# Designing a helical minibinder for an anti-sigma factor antagonist

How can a small protein cover a surface that mixes oily side chains with charged and polar ones? Burying leucine, isoleucine and phenylalanine is favorable, but any polar group buried alongside them gives up water and needs a new partner. The anti-sigma factor antagonist from Peptococcus poses this problem on a largely helical face.

Target sequence: MASYCVKNYDGYVEVILEGDITLEQSFDFKEDIKKRIQELHIYNVMVDLEKVSFIDSSGLGMLISFYKEINEKQGQIVFFNVQEYVRKLLKLVNLDKIFSVLPDRPAALSALKETE

Starting binder, 72 residues: QSLPEIVRKKRRLRRIIDKAVRKVYLGENDEDGEGGESVENMSPEERIAFWFEFADLQDEYDEVMKELRALQ

The predicted pose of the binder on its target:
């Protein structure tokens, strides 16, 4: 079963996704996570994909939706701990050219702090 | 919008989304035996544009789903 968690830190937000991100999960997660980020007014976001082994087209749509909103607010979003399947999928669809994908949490944090 | 109109809109959007994913994203255009719109024929810029448009379609579908849940 898929799940999500949004953690508020000083100056940034961490979104943790778990499980298979498919149509049903993407519908609920996208709206809830967007609302949460909007309520916090923090547009420095890092997305932990360590426990995501599968994403379908709807899951990709969700990630793009996050990317678009954060960029529209002139913030920053990075993705990290990406499993091999998901990393190869991002490359196949050319989203690796747009998404900032980092190997781990320290790298993701460094990337967020460097843009200030 | 009435309930039947919302249901028709949901079905139409779902069909458009499913067709786009199968034909362009997953490379299933071979089912017709005609090429043209598969991901392999798109430039990187066109692939990115496709995904941004796809995300907009998914957002529209999600709004219709919210309307249906509110009526039920």
């Amino acid at each position: 079963m898929a799940s999500y968690c949004v953690k508020n830190y000083d100056g940034y937000v961490e979104v943790i996704l778990e499980g298979d991100i498919t149509l049903e999960q993407s519908f609920d997660f996208k709206e809830d996570i967007k609302k949460r980020i909007q309520e916090l007014h923090i547009y420095n976001v890092m997305v932990d994909l360590e426990k995501v082994s599968f994403i379908d087209s709807s899951g990709l749509g969700m990630l793009i939706s996050f990317y678009k909103e954060i960029n529209e607010k002139q913030g920053q979003i990075v993705f990290f701990n990406v499993q091999e399947y998901v990393r190869k999928l991002l490359k196949l669809v050319n989203l690796d050219k747009i998404f900032s994908v980092l190997p781990d949490r320290p790298a993701a944090l460094s990337a967020l702090k460097e843009t200030e | 919008q009435s309930l039947p109109e919302i249901v028709r809109k949901k079905r139409r959007l779902r069909r458009i989304i499913d067709k786009a994913v199968r034909k362009v994203y997953l490379g299933e255009n071979d089912e017709d035996g005609e090429g043209g719109e598969s991901v392999e024929n798109m430039s990187p810029e066109e692939r990115i544009a496709f995904w941004f448009e796809f995300a907009d379609l998914q957002d529209e579908y999600d709004e219709v789903m919210k309307e249906l849940r509110a009526l039920q």

Nothing here has been tested at the bench: all structures and effects on binding are computed. The binder meets the target with two helices joined by a loop. Each design is made from, and compared with, the best one so far, called the reference.

## Design 1: R47F, A55G, D62S

Problem: On the binder's second helix, Arg47 hydrogen-bonds to the target's Asn94, Ala55 rests on its Ile64, and Asp62 touches its Phe27 and pairs with its Lys30. What follows from R47F, A55G and D62S together?

Solution: The design is predicted to bind much more weakly, with no reliable pose. Glycine may loosen the helix and serine gives up a charge, but the effects cannot be separated.

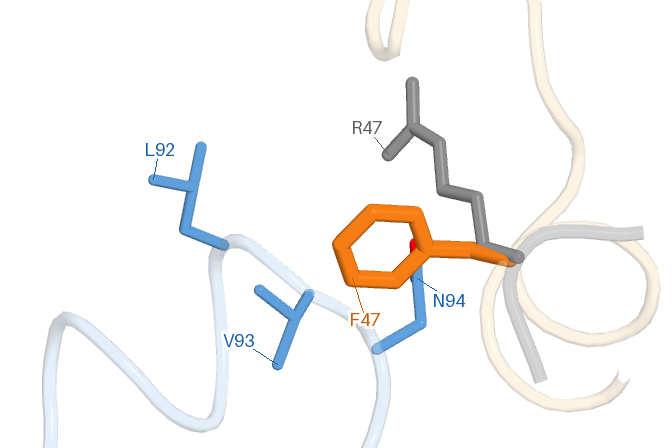
R47F near target Leu92, Val93 and Asn94, with the variant overlaid on the earlier pose; close-ups show old side chains gray, new ones orange and target residues blue. Only one of the repeated predictions is pictured each time, with dashes for its possible hydrogen bonds; the description keeps to bonds found in a majority of the models.

## Design 2: Q58E

Problem: Binder Gln58, in the second helix, only grazes target Leu23, Lys30 and Ser58. What does adding a charge through Q58E do?

Solution: The substitution is predicted to be neutral, and the reference stays. Glu58 brushes target Lys30, Ser57 and Ser58 without forming a salt bridge, which may be why the charge gains nothing.

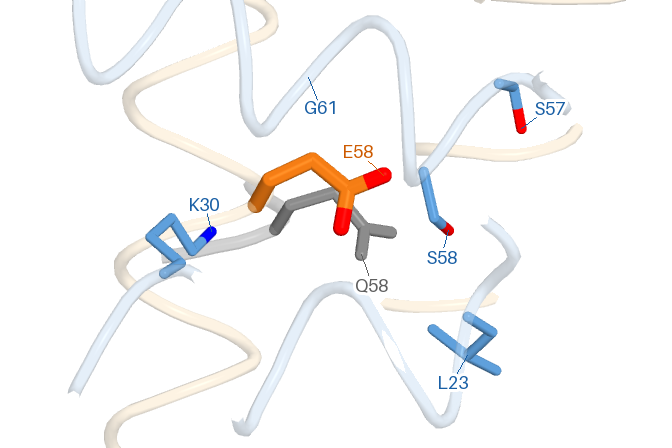
Q58E with target Leu23, Lys30, Ser57, Ser58 and Gly61.

## Design 3: F54I, A55M, M65V

Problem: Along the binder's second helix, Phe54 covers target Ser57, Ser58 and Gly61, Ala55 meets target Ile64, and Met65 meets target Phe27. How do F54I, A55M and M65V fare?

Solution: They are predicted to weaken binding sharply, and the pose becomes uncertain. All remain hydrophobic, so shape is a plausible cause: methionine needs more room than alanine, and β-branched residues suit helices less well.

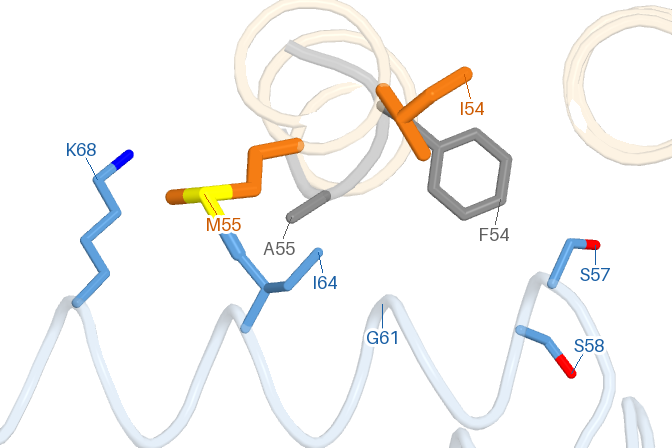
A55M and F54I with target Ser57, Ser58, Gly61, Ile64 and Lys68.

## Design 4: R47I

Problem: Binder Arg47 lies against target Asn94 and hydrogen-bonds to it. What happens when R47I alone makes this position nonpolar?

Solution: The design is predicted to bind more tightly and becomes the reference. Ile47 contacts target Asn94, Lys97 and Ile98, while the backbone of binder Val39 gains a hydrogen bond to Asn94. A compact hydrocarbon probably suits Ile98 better, and it removes a positive charge from near Lys97.

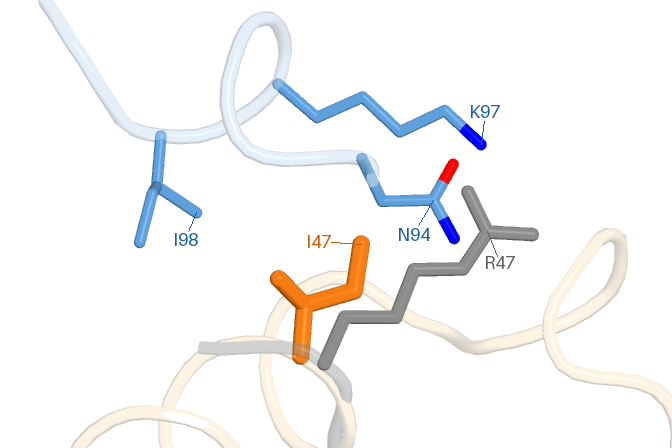
R47I with target Asn94, Lys97 and Ile98, the old binder overlaid on the new pose.

## Design 5: I47K, W51F, D59E

Problem: Binder Ile47 meets target Asn94, Lys97 and Ile98, and binder Asp59 pairs with target Lys30. Between them, Trp51 nestles against target Leu60, Ile64, Val93 and Leu95 and hydrogen-bonds to the Val93 backbone. What do I47K, W51F and D59E do?

Solution: This design ranks far worse and has no dependable pose. Phenylalanine lacks tryptophan's reach and its hydrogen-bonding NH, and lysine brings back a positive charge. Either could contribute.

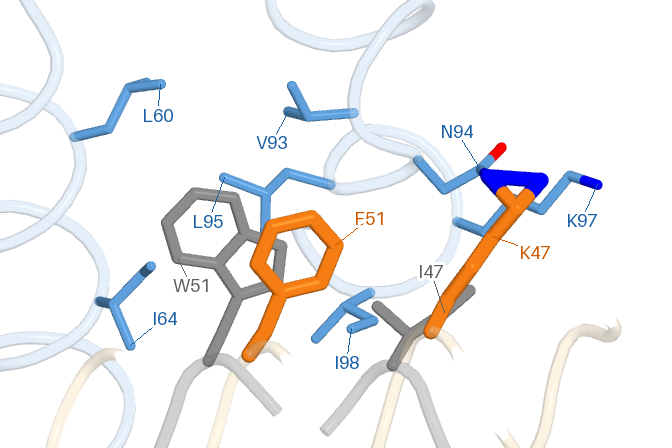
W51F and I47K with target Leu60, Ile64, Val93, Asn94, Leu95, Lys97 and Ile98.

## Design 6: E40R, I47R, D56Q

Problem: The binder's loop residue Glu40 skims target Asn94 and Lys97, close to where Ile47 sits, and binder Asp56 forms a salt bridge with target Lys68. What is the effect of E40R, I47R and D56Q?

Solution: The combination is predicted to be deleterious, and its placement is uncertain. Each substitution makes the binder more positive near a target lysine, so electrostatics is a reasonable suspect.

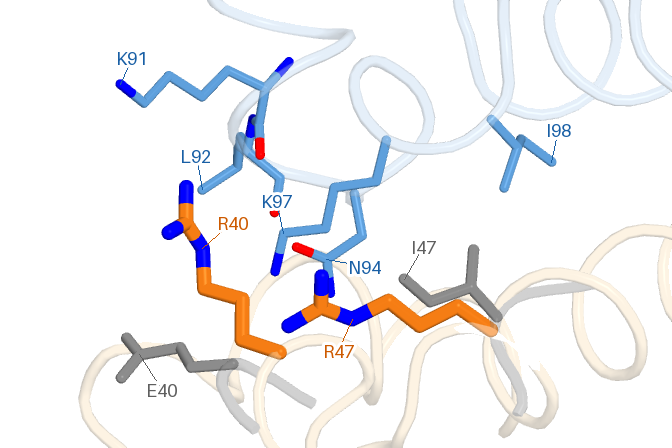
I47R and E40R near target Lys91, Leu92, Asn94, Lys97 and Ile98, the variant overlaid on the earlier pose.

## Design 7: R14K, V64I

Problem: Arg14, in the binder's first helix, now just reaches target Leu23, and Val64, in the second, has no stable target contact. Do R14K and V64I matter?

Solution: Together they are predicted to strengthen binding, and both enter the reference. Lys14 only grazes target Ser57, and binder Ile64 makes no lasting contact. Elsewhere, binder Ile17 and Asp18 engage Ser57 and Ala20 meets target Leu92, while Val21, Val24 and Tyr25 lose contacts with target Ser57, Val93 and Leu89, respectively. The first helix apparently resettles, though neither substitution can be credited alone.

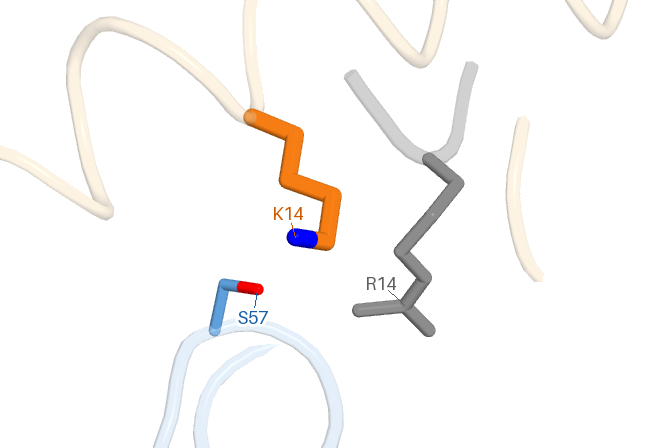
R14K with target Ser57, the old binder overlaid on the new pose.

## Design 8: F54L

Problem: Binder Phe54 lies over target Ser57 and Gly61. How does leucine compare in F54L?

Solution: Weaker binding is predicted. Leu54 has no stable target contact, and binder Ala55 leaves target Ile64. Binder Lys14 gains a hydrogen bond, but Glu40 and Gln58 lose theirs. Glycine leaves the target's helix surface open, and a broad ring probably covers it better than an aliphatic side chain.

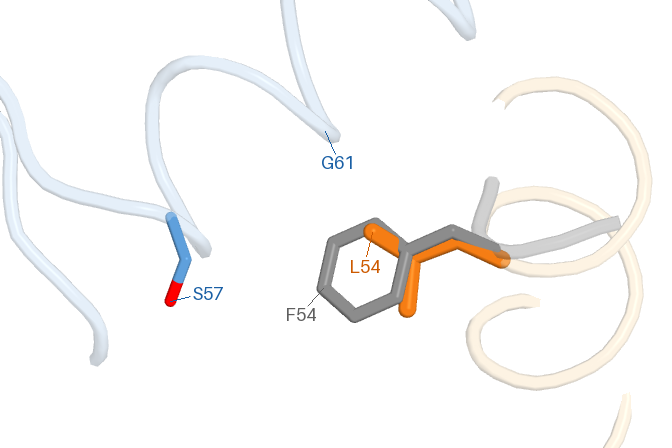
F54L with target Ser57 and Gly61.

## Design 9: K14N, F52E

Problem: Binder Lys14 lightly touches target Ser57, while Phe52, in the second helix, lies against target Ile64, Tyr67 and Lys68. What results from K14N and F52E?

Solution: The pair ranks far worse. Asn14 hydrogen-bonds to Ser57, but Glu52 holds no contact, even with Lys68 nearby, and binder Ile47 parts from target Ile98. Lost aromatic packing is the likelier cause.

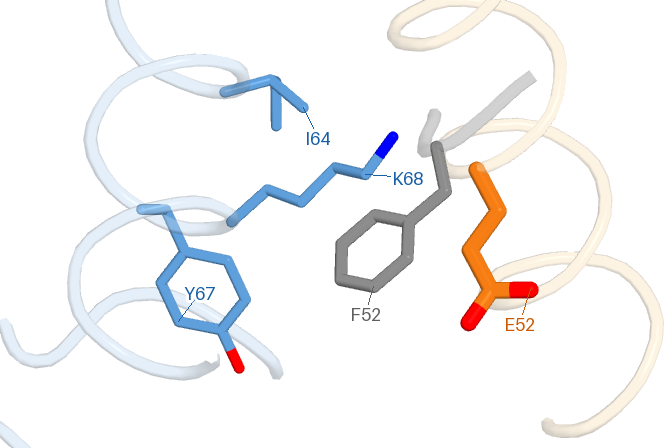
F52E with target Ile64, Tyr67 and Lys68.

## Design 10: K23H, V24L

Problem: In the binder's first helix, Lys23 leans on target Leu92, and Val24 fits against target Tyr85, Lys88 and Leu89. How do K23H and V24L affect binding?

Solution: They are predicted to weaken it greatly. His23 scarcely reaches Leu92, and Leu24 loses Tyr85. Binder Asp18 loses its bond to target Ser57, and Val21 leaves target Phe54 and Asp56. The new shapes may unseat the helix.

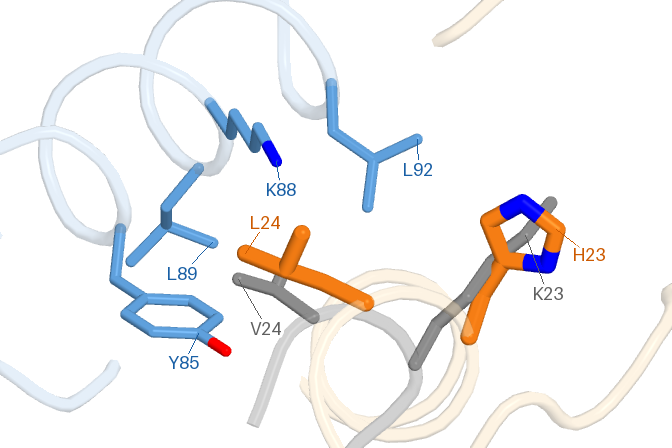
V24L and K23H with target Tyr85, Lys88, Leu89 and Leu92.

## Design 11: K14R, Q58K, M65N

Problem: Binder Lys14 and Met65 graze target Ser57 and Phe27, respectively, and binder Gln58 now hydrogen-bonds to the backbone of target Ser58. What do K14R, Q58K and M65N bring?

Solution: Much weaker binding is predicted, with no trustworthy pose. Lysine at 58 could be repelled by target Lys30, but no contacts are available to test that idea.

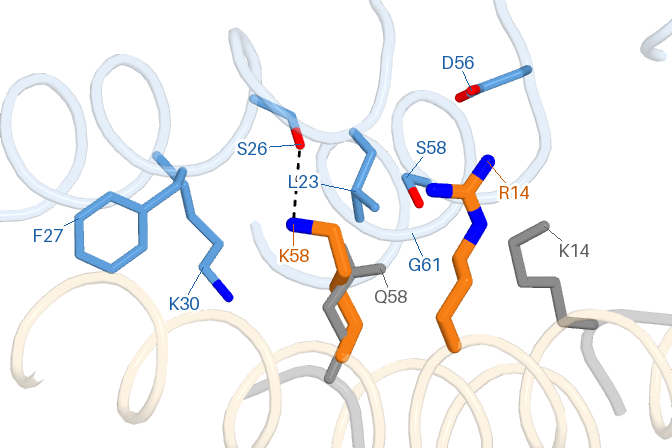
Q58K and K14R with target Leu23, Ser26, Phe27, Lys30, Asp56, Ser58 and Gly61.

## Design 12: F52K, E63Q, M65D

Problem: Binder Phe52 covers target Ile64, Tyr67 and Lys68, Glu63 has no persistent partner, and Met65 brushes target Phe27. How does a design with F52K, E63Q and M65D rank?

Solution: It ranks worse. Lys52 and Gln63 make no stable contacts, and Asp65 only brushes Phe27, although binder Asp59 gains a salt bridge to Lys68. Neither charge at 52 holds the patch, which suggests a need for nonpolar surface.

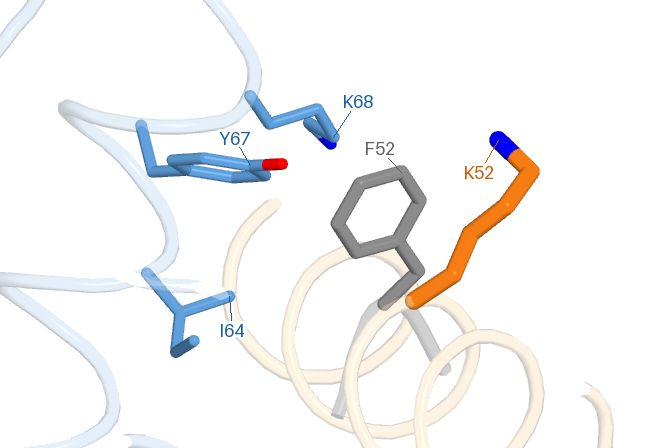
F52K with target Ile64, Tyr67 and Lys68.

## Design 13: V39S, F52W, D62F

Problem: Val39, in the binder's loop, touches target Val93 and bonds through its backbone to Asn94. Binder Phe52 meets target Ile64, Tyr67 and Lys68, and Asp62 meets Phe27 and Lys30. What comes of V39S, F52W and D62F?

Solution: The design is predicted to bind more weakly. Ser39 retains only a light touch on Asn94, Trp52 misses Ile64, and Phe62 lies on target Ser26, Phe27 and Lys30 without the salt bridge. Binder Ile47 and Gln58 gain contacts, but the first helix loses some at target Ser57 and Leu92. The added bulk seems not to repay these losses.

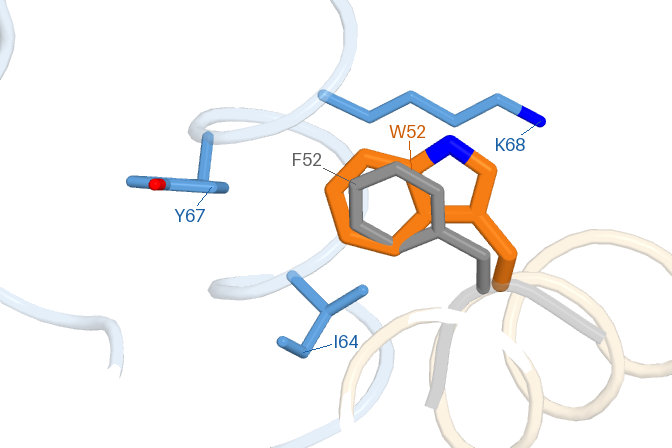
F52W with target Ile64, Tyr67 and Lys68.

## Design 14: D62S

Problem: Binder Asp62 rests on target Phe27 and pairs with Lys30. What does D62S do on its own?

Solution: It is predicted to be deleterious. Ser62 keeps the Phe27 contact but loses the salt bridge, and binder Val21 leaves target Asp56. As with phenylalanine here, the missing negative charge is the likely cost.

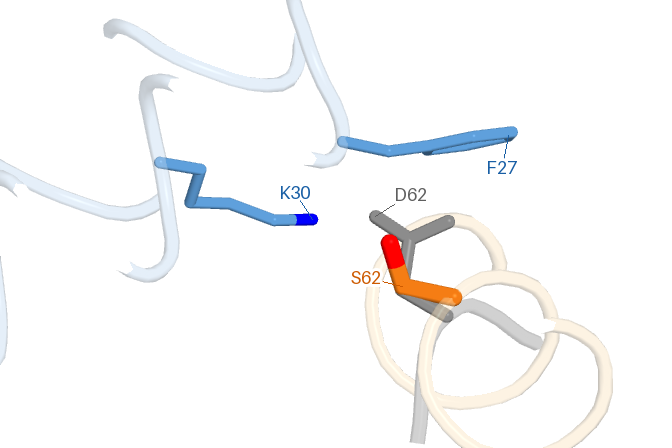
D62S with target Phe27 and Lys30.

## Design 15: I17Y

Problem: Ile17, in the binder's first helix, sits against target Ser57. What happens with the larger side chain of I17Y?

Solution: The design ranks far worse. Tyr17 hydrogen-bonds to the backbone of target Ile55 and contacts target Ile55, Asp56, Ser57, Leu60 and Val93. However, binder Asp18, Val21 and Glu40 lose their holds on target Ser57, Asp56 and Leu92, respectively. The ring may wedge in at its neighbors' expense, so extra contacts need not mean a better fit.

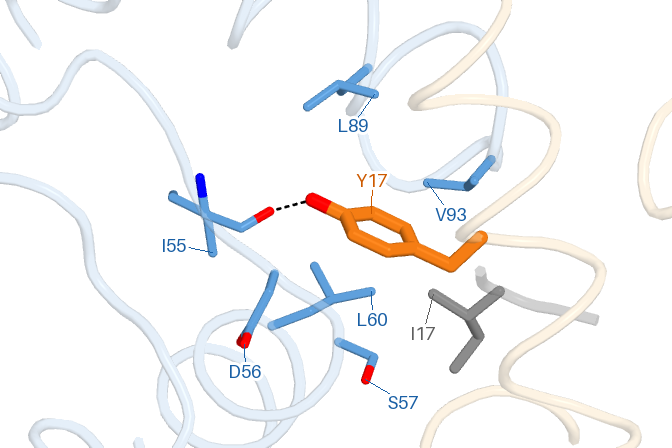
I17Y with target Ile55, Asp56, Ser57, Leu60, Leu89 and Val93.

## Design 16: E40N, D59E, E63Q

Problem: Binder Glu40 touches target Leu92 and bonds through its backbone to Asn94. Binder Asp59 pairs with target Lys30 and Lys34 and hydrogen-bonds to Ser65, while Glu63 has no regular partner. How do E40N, D59E and E63Q fare?

Solution: They are predicted to weaken binding. Asn40 merely skims Leu92 and Asn94, Glu59 keeps only Lys30, and Gln63 stays unengaged. Binder Tyr25 also loses its bond to the target Ser53 backbone. Aspartate's shorter reach may suit position 59, though the other substitutions could share the blame.

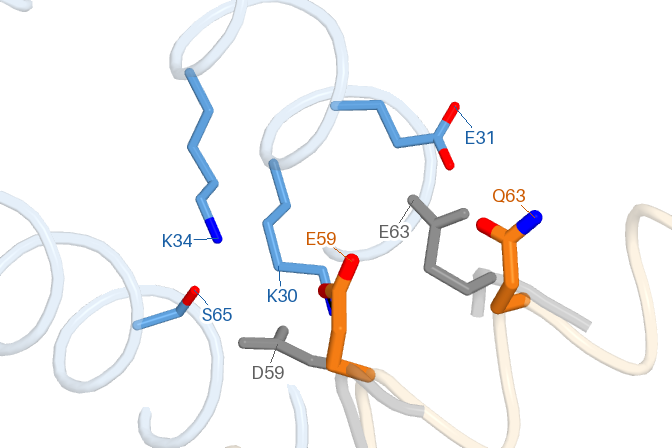
D59E and E63Q with target Lys30, Glu31, Lys34 and Ser65.

## Design 17: N29D, N41D, I47V

Problem: In the binder's loop, Asn29 has no stable target contact and Asn41 grazes target Asn94. Binder Ile47 currently meets target Asn94 and Ile98. What do N29D, N41D and I47V do?

Solution: Tighter binding is predicted, and all three join the reference. The new residues keep the old contacts. Binder Met42 now touches Asn94 and forms a backbone hydrogen bond with target Lys97, while Glu40 leaves target Leu92. Valine may give the loop room, or the added negative charge may suit nearby lysines.

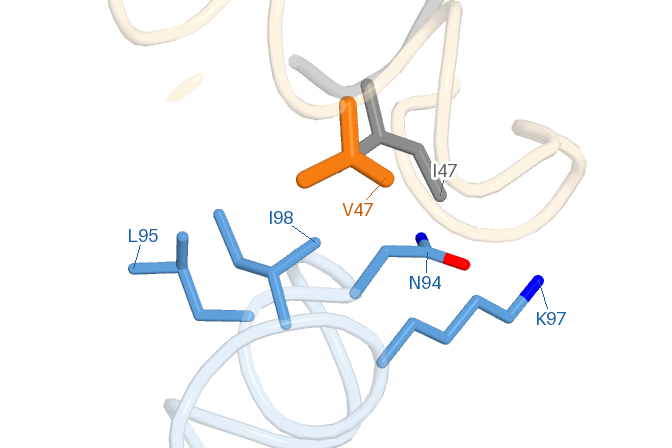
I47V with target Asn94, Leu95, Lys97 and Ile98.

## Design 18: V47I, F50Y

Problem: Binder Val47 contacts target Asn94 and Ile98, and Phe50, a helical turn away, has no stable target contact. What follows from V47I and F50Y?

Solution: The design is predicted to bind far more weakly. Ile47 adds target Lys97 and Tyr50 makes no lasting contact, but binder Glu40 and Met42 lose their holds on Asn94 and Lys97. Crowding of the loop is possible. Since isoleucine served well in earlier references, the new hydroxyl may be responsible, though neither effect is isolated.

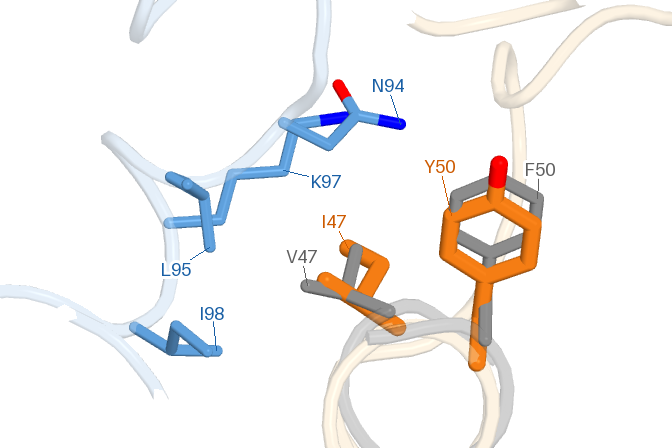
V47I and F50Y with target Asn94, Leu95, Lys97 and Ile98.

## The final design: R14K, N29D, N41D, R47V, V64I

Design 17 is the best overall. It ranks far better than the start, and its interface is predicted with confidence.

Final sequence: QSLPEIVRKKRRLKRIIDKAVRKVYLGEDDEDGEGGESVEDMSPEEVIAFWFEFADLQDEYDEIMKELRALQ

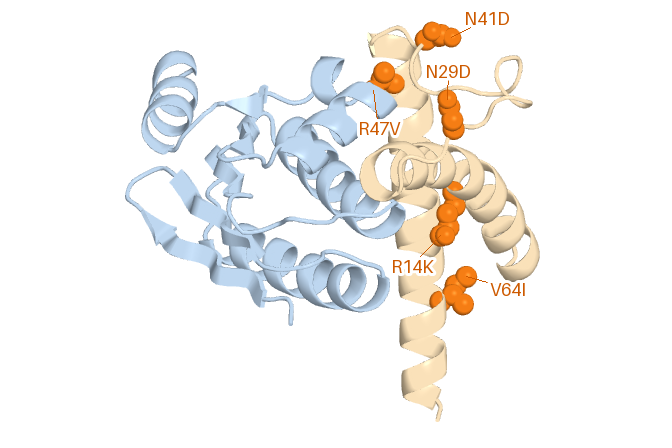
The final complex, with the target pale blue, the binder pale orange and side chains that differ from the start as orange spheres.

## What this target wants

The predictions favor a nonpolar center on the binder's second helix. Trp51 covers target Leu60, Ile64, Val93 and Leu95, Phe52 meets Ile64, Tyr67 and Lys68, and Phe54 lies over Ser57 and Gly61. Beside them, small Ala55 fits against target Ile64, and valine or isoleucine at 47 meets Ile98. Phe54 and position 47 have single-substitution support, while the case for the others rests on contacts and combined substitutions.

Around this center, they favor binder aspartates at 56, 59 and 62 facing target Lys68, Lys30 and Lys34, and a loop whose backbone can reach target Asn94 and Lys97. The first helix appears to suit compact nonpolar residues at 17, 21 and 24, with Asp18 bonding to target Ser57.

They disfavor charge at binder position 52, positive charge at 47, loss of the ring at 54 or the acid at 62, and a bulky ring at 17. A new contact appears useful only when the surrounding ones can accommodate it.